# Nanobody variants against the flagellar protein FliT

A leucine on a helix, its oily side chain set among charged and polar neighbours, was the most distinctive residue of this site on the bacterial flagellar protein FliT. The binder was a nanobody of 118 residues, numbered here sequentially rather than by an antibody scheme. Every structure and every shift in binding came from prediction, not measurement.

The target sequence: MEDLKQLLLRCEVYLQQGDWDKLTETLNGIGQEHFKKLDLQTAQECLRIIEHLIAEGERARNKLAESLVNLKRFKEGYGI

The starting nanobody: EVQLVESGGGLVQPGRSLTLSCAASGFTISDNRMGWYRQAPGKQRELVAAILSDATVYADSVKGRFTISRDNAKNSIYLQMNSLRPEDTALYYCAAYVSLSGPEKRYWGQGTQVTVSS

Predicted complex (target, then binder):
Amino acid sequence: MEDLKQLLLRCEVYLQQGDWDKLTETLNGIGQEHFKKLDLQTAQECLRIIEHLIAEGERARNKLAESLVNLKRFKEGYGI
Amino acid sequence: EVQLVESGGGLVQPGRSLTLSCAASGFTISDNRMGWYRQAPGKQRELVAAILSDATVYADSVKGRFTISRDNAKNSIYLQMNSLRPEDTALYYCAAYVSLSGPEKRYWGQGTQVTVSS
Repeated sequence: MEDLKQLLLRCEVYLQQGDWDKLTETLNGIGQEHFKKLDLQTAQECLRIIEHLIAEGERARNKLAESLVNLKRFKEGYGI
Repeated sequence: EVQLVESGGGLVQPGRSLTLSCAASGFTISDNRMGWYRQAPGKQRELVAAILSDATVYADSVKGRFTISRDNAKNSIYLQMNSLRPEDTALYYCAAYVSLSGPEKRYWGQGTQVTVSS
């Protein structure tokens, strides 16, 4: 079983690649058992990675939404 | 002040090797996640490899060819790039995730150019 830190680092690779299928598969493989063996330092490291992944995921979602709005405006013939 | 200085880029033929270096100052790398990113012209910056403590991860496109490593005594990380291909051509950036006085932030170096051309 791959440990939590390794799984979270792998999630970042997939997120940065835009590989949503592998990202989702990796996230679905994280369960309660991954949290049982953490010392304090490892838990803090994992929390920082989790916070980063959430922020990057929100950024990617917002960027996609912005691009879709811009595409809709160009399609309608009214660019800004 | 957090600073990251990359070096080791250059022009090489396909199949050859290069080692990139990133010297860090303003923080101790041993406790901080660090990584290598690359950006080819017209593409988004992508994560190539990352290291945190004893854990390493690689993009699928470089796994088996690239190795990230850390030397705490030199406060530096490295990227050994073997079996280089033209598609590895990019500006390579060192990154570090550091919390100084607030939330963790990602810091970037200036980048070092790697060009793989026959």

At the outset, the nanobody's CDR2 loop lay against FliT's helices, with Val57 touching that leucine, Leu9. Binder Arg33 also met Leu9 and formed a salt bridge with target Glu12, while Glu104 in CDR3 paired with target Arg48. Each mutant was made from, and compared with, the parent sequence, meaning the best design up to that point.

1. Asp31Tyr, in CDR1, scored below the parent sequence. The aspartate had only grazed target Gln41 and Arg48, and the mutant could not be placed reliably on FliT, so the contacts left the drop unexplained.

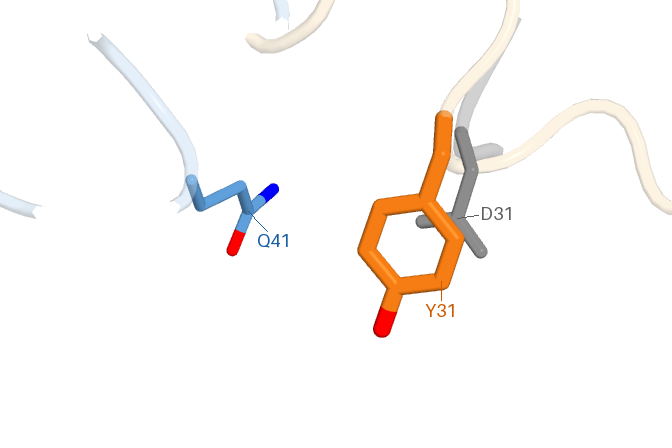
Asp31Tyr is shown near target Gln41, with the old side chain gray, the new one orange and the target's residues blue. Only one of the repeated predictions is pictured each time, with dashes for its possible hydrogen bonds; the discussion ignores those that don't recur across predictions.

2. Leu52Gln, in CDR2, scored below the parent sequence. The leucine had rested against target Lys5, Glu45 and Ile49. No trustworthy complex emerged with glutamine, whose polar amide probably suited the hydrocarbon parts of those side chains less well.

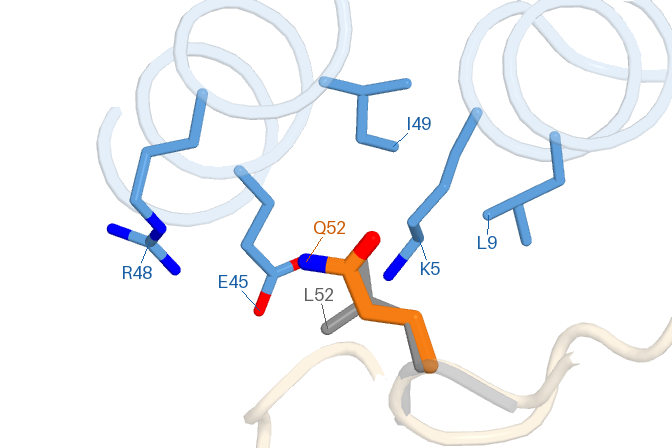
Leu52Gln appears among target Lys5, Leu9, Glu45, Arg48 and Ile49.

3. Ala59Phe/Glu104His came in below the parent sequence. Ala59 in CDR2 had brushed target Val13 and Gln17, and Glu104 had paired with target Arg48. The mutant's placement was uncertain, and added bulk, lost charge or both could have been responsible.

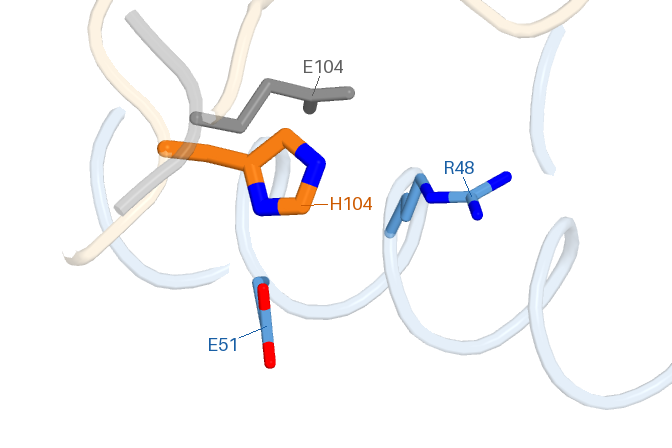
Glu104His is drawn with target Arg48 and Glu51.

4. With Val57Tyr/Tyr97Glu, the score fell below the parent sequence's. Val57 had covered target Leu9, Arg10 and Val13, while Tyr97 in CDR3 had touched target His52 and hydrogen-bonded to Glu12. Crowding at 57 or repulsion from Glu12 was plausible, but the changes came together and gave no dependable structure.

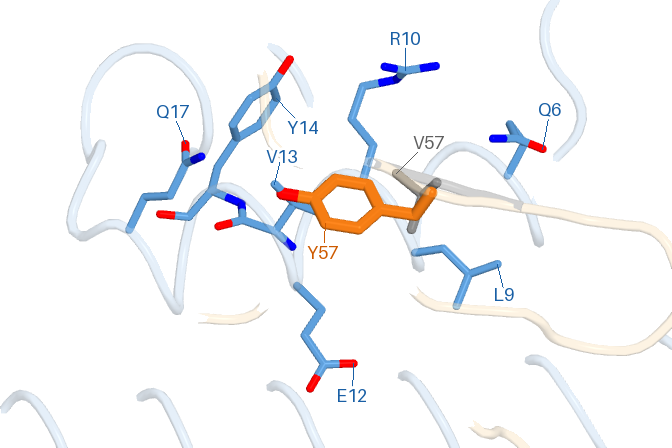
Val57Tyr is laid onto the earlier design's pose, near target residues including Leu9, Arg10 and Val13.

5. Glu104Tyr scored below the parent sequence. A neutral ring could not reproduce the salt bridge to target Arg48, a likely cause, although the new contacts remained unresolved.

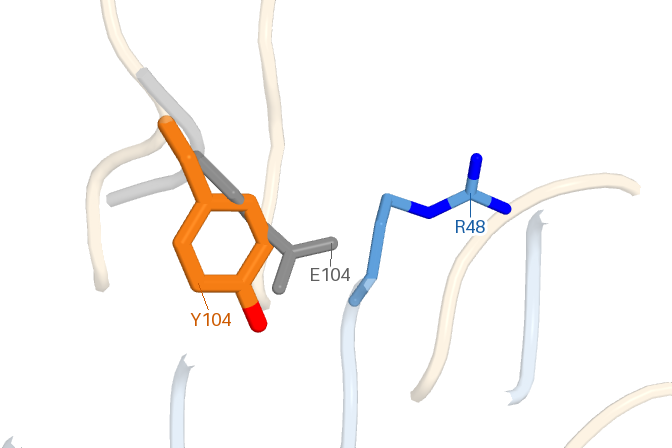
Glu104Tyr is overlaid on the earlier design's pose beside target Arg48.

6. Thr56Asn, in CDR2, landed below the parent sequence. Threonine had made a backbone hydrogen bond with target Gln6, and the mutant found no convincing position. Such a bond need not depend on this side chain, so the reason was unclear.

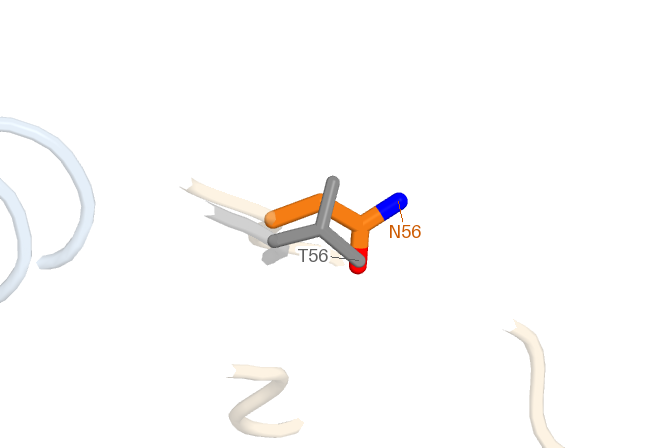
Thr56Asn is shown with no target residue close enough to draw.

7. Asp31Tyr/Ala50Val scored above the parent sequence, and both changes were carried forward. Tyr31 leaned on target Gln41, which aspartate had hardly reached. In CDR2, Val50 met target Leu9, where alanine had made no steady contact. Since Asp31Tyr alone had lowered the score, the hydrophobic contact at 50 probably mattered, by itself or together with the tyrosine.

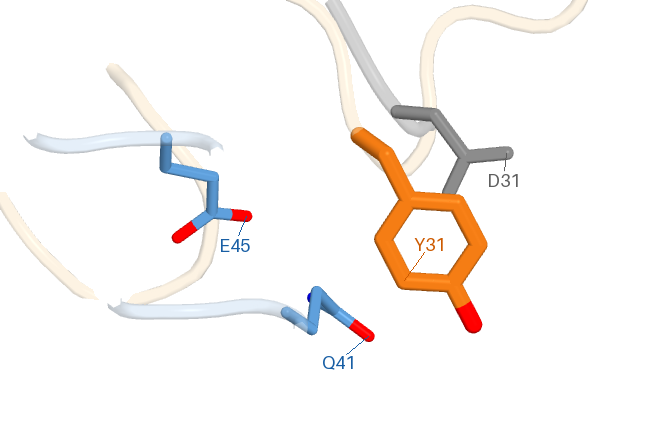
Asp31Tyr appears beside target Gln41 and Glu45.

8. Thr56Ile scored about level with the parent sequence and was not kept. The backbone hydrogen bond with target Gln6 survived, though binder Ser53 lost its bond to target Glu45. Isoleucine branches close to the backbone, like threonine and unlike asparagine, which perhaps explained its tolerance.

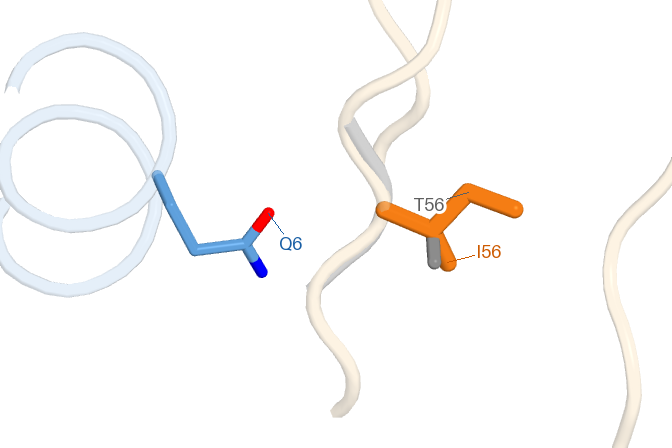
Thr56Ile is drawn next to target Gln6.

9. Glu104His, by itself, scored far below the parent sequence. Glutamate had both lain against target Arg48 and paired with its charge. Histidine, usually neutral, gave no reliable complex, presumably for want of that attraction.

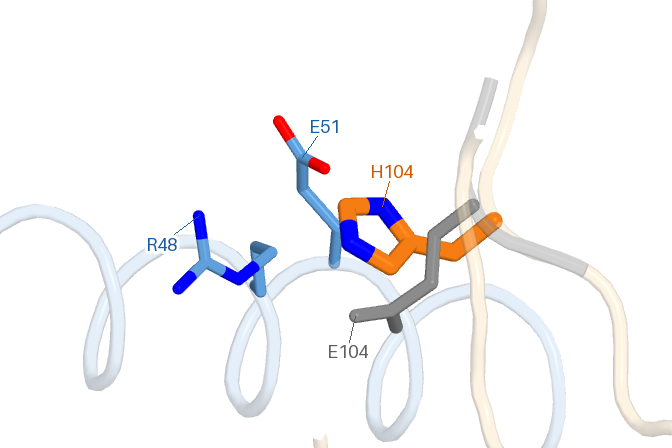
Glu104His is shown near target Arg48 and Glu51.

10. Ser53His, in CDR2, took the score below that of the parent sequence. Serine had hydrogen-bonded to target Lys5 and Glu45, whereas histidine merely skimmed those two and Gln41. The ring apparently could not take up the small hydroxyl's bonding geometry.

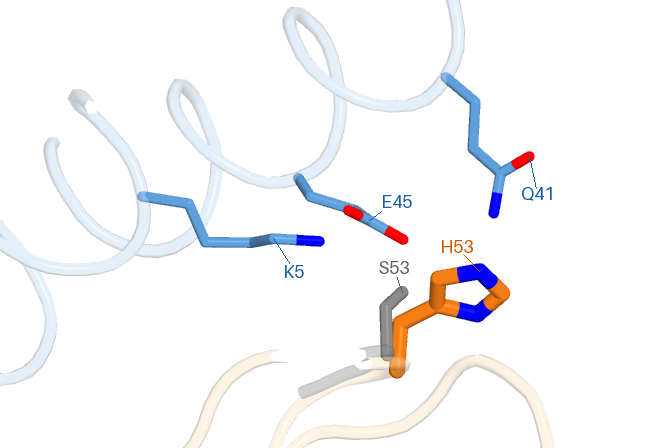
Ser53His appears with target Lys5, Gln41 and Glu45.

11. Leu52Ile scored far below the parent sequence. Leucine's fit against target Lys5, Glu45 and Ile49 gave way to an uncertain arrangement. Because the two side chains are equally large and similarly oily, the result pointed to the position of the branch.

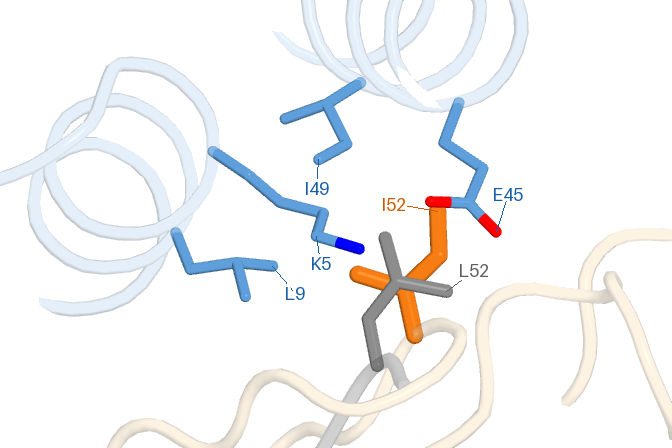
Leu52Ile is shown among target Lys5, Leu9, Glu45 and Ile49.

12. Glu104Tyr, now in the presence of Tyr31 and Val50, fell far below the parent sequence. It again removed the charged partner of target Arg48, and no firm placement followed. The added contacts elsewhere evidently did not make that pairing dispensable.

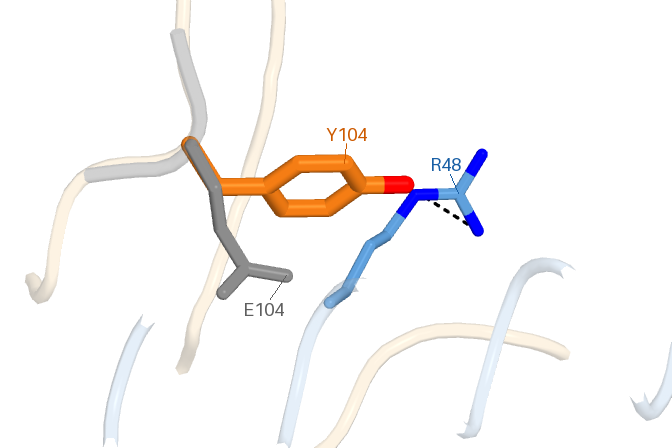
Glu104Tyr is drawn beside target Arg48.

13. Ala55Trp, in CDR2, scored far below the parent sequence. Alanine's methyl group had sat against target Lys5. The large indole may have found no room there, though the modelled complex was too doubtful to show it.

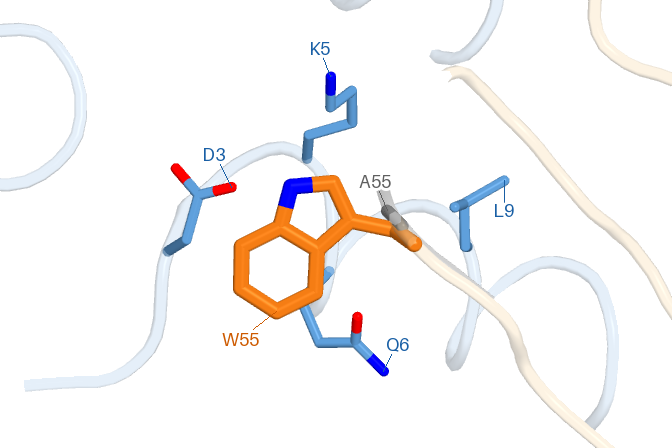
Ala55Trp appears near target Asp3, Lys5, Gln6 and Leu9.

14. For Leu52Val, the score was far below the parent sequence's. No credible interface replaced leucine's contacts with target Lys5, Glu45 and Ile49. Together with glutamine and isoleucine, valine suggested that this spot required both leucine's shape and its nonpolar character.

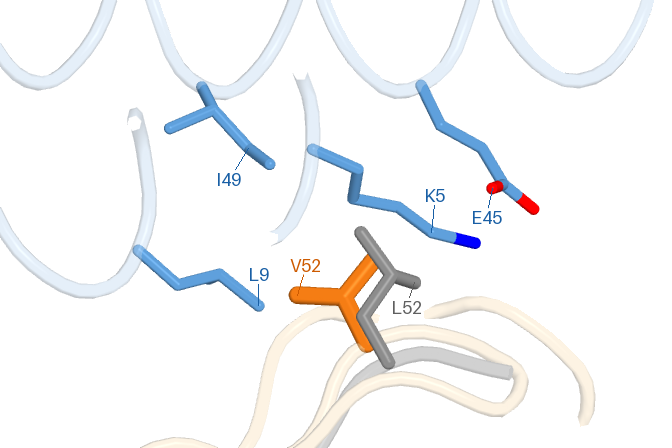
Leu52Val is drawn with target Lys5, Leu9, Glu45 and Ile49.

15. Ala55Trp/Tyr97Arg scored far below the parent sequence. Ala55 had touched target Lys5, and Tyr97 had engaged target Glu12 and His52, but their replacements could not be located with confidence. Tryptophan alone had already caused a large drop, so the arginine's effect stayed unknown.

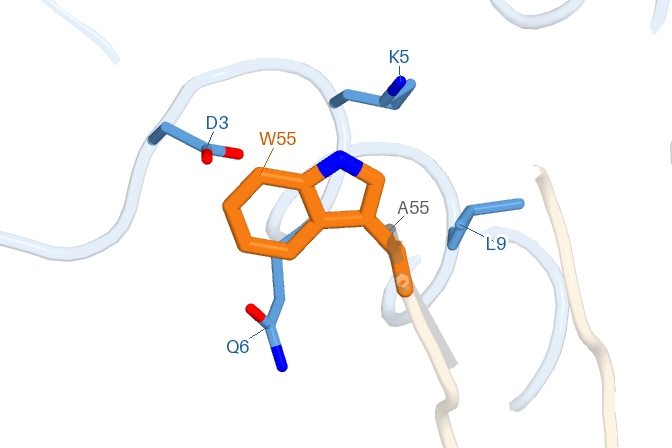
Ala55Trp is shown alongside target Asp3, Lys5, Gln6 and Leu9.

16. Val57Ala scored far above the parent sequence and was carried forward. Alanine kept valine's contacts with target Leu9 and Arg10 but gave up Val13. Binder Ala55 gained a contact with target Gln6, while binder Asp60 approached the like charge of target Asp19. Hydrogen bonds from binder Ser53 to target Glu45 and from binder Tyr97 to target Glu12 disappeared. These contacts did not readily explain so large a gain, but a smaller side chain may have let CDR2 settle more comfortably.

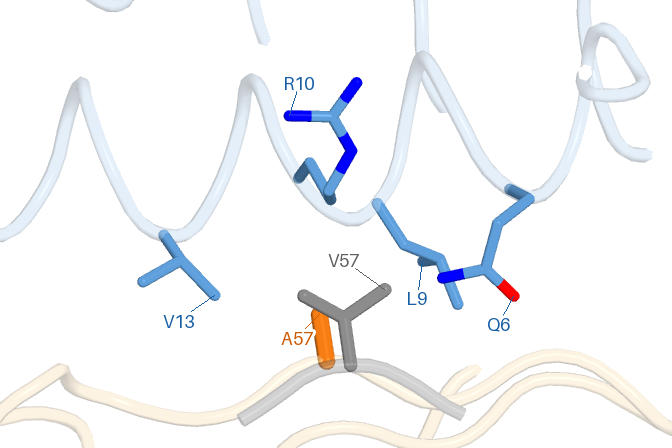
Val57Ala appears with target Gln6, Leu9, Arg10 and Val13.

17. Val50Met lifted the score above that of the parent sequence and was kept. Methionine retained the contact with target Leu9 and extended to Glu12. Framework Tyr37 gained packing and a hydrogen bond with target Gln16, although binder Arg33 came near the like charge of target Arg48. The longer, flexible side chain probably filled space that alanine and valine had left open.

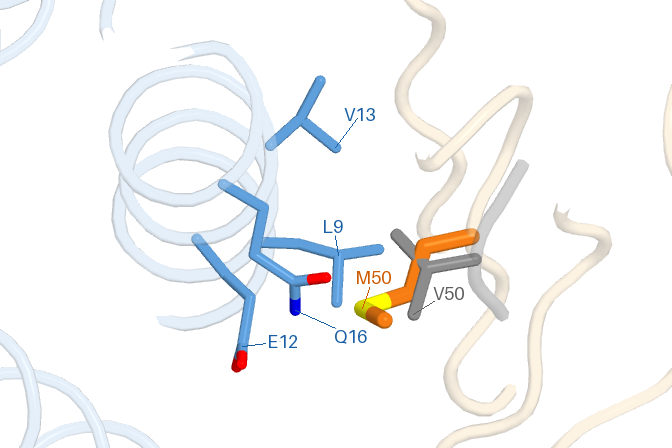
Val50Met is drawn among target Leu9, Glu12, Val13 and Gln16.

18. Tyr31Ser/Arg33Gln, both in CDR1, scored below the parent sequence. Ser31 kept a backbone hydrogen bond with target Arg48 but lost Gln41. Gln33 still touched target Leu9, left Ile49 to pack and hydrogen-bond with His52, and made a hydrogen bond in place of the Glu12 salt bridge. Elsewhere, binder Glu104 also engaged target His52, while binder Asn32, Leu52 and Ala59 lost contacts with target Arg48, Leu9 and Gln17, respectively. Either the missing ring or the missing charge could have accounted for the drop.

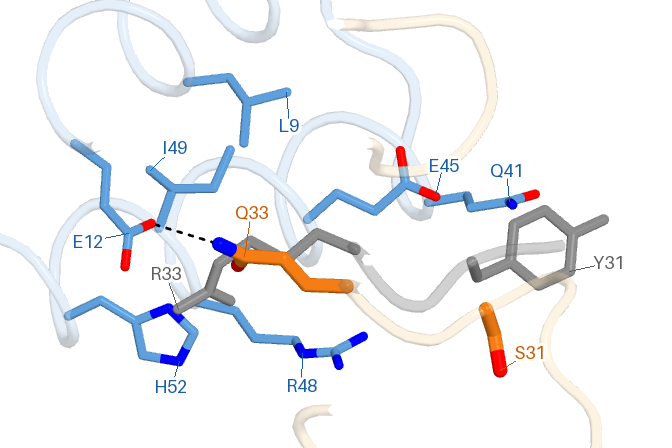
Tyr31Ser/Arg33Gln is shown with target residues including Leu9, Glu12, Gln41, Arg48, Ile49 and His52.

The best design overall was mutant 17, which carried Asp31Tyr/Ala50Met/Val57Ala and scored far above the start, with a moderately confident predicted interface.

Its sequence: EVQLVESGGGLVQPGRSLTLSCAASGFTISYNRMGWYRQAPGKQRELVAMILSDATAYADSVKGRFTISRDNAKNSIYLQMNSLRPEDTALYYCAAYVSLSGPEKRYWGQGTQVTVSS

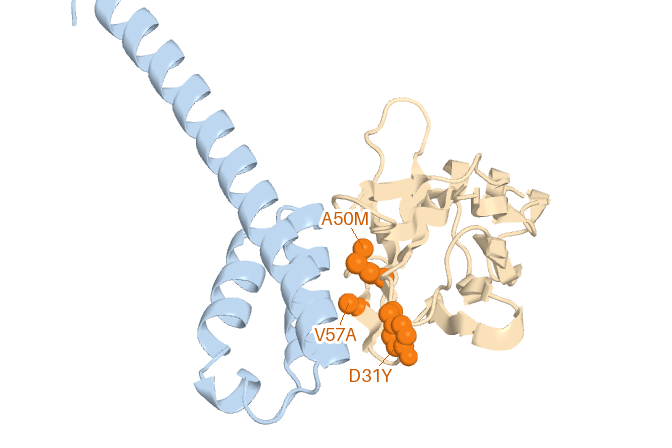
The whole final complex is shown with the target pale blue, the binder pale orange and the side chains that differ from the start as orange spheres.

So what did FliT want from a binder? The predictions favored closely fitted nonpolar side chains around target Leu9: a long methionine at binder position 50, leucine specifically at 52 and a small alanine at 57. Around that core, they favored glutamate at 104 for target Arg48, and small residues at 53 and 55 beside target Lys5, with a hydroxyl at 53. Binder Tyr31 and Arg33, facing target Gln41 and Glu12, were supported only as a pair, and framework Tyr37 and Leu47 met target Gln16 but were never varied. Position 56 tolerated threonine or isoleucine better than asparagine. The changes to avoid, by these predictions, were bulky rings at 53 or 55, a reshaped or polar side chain at 52, and loss of the negative charge at 104.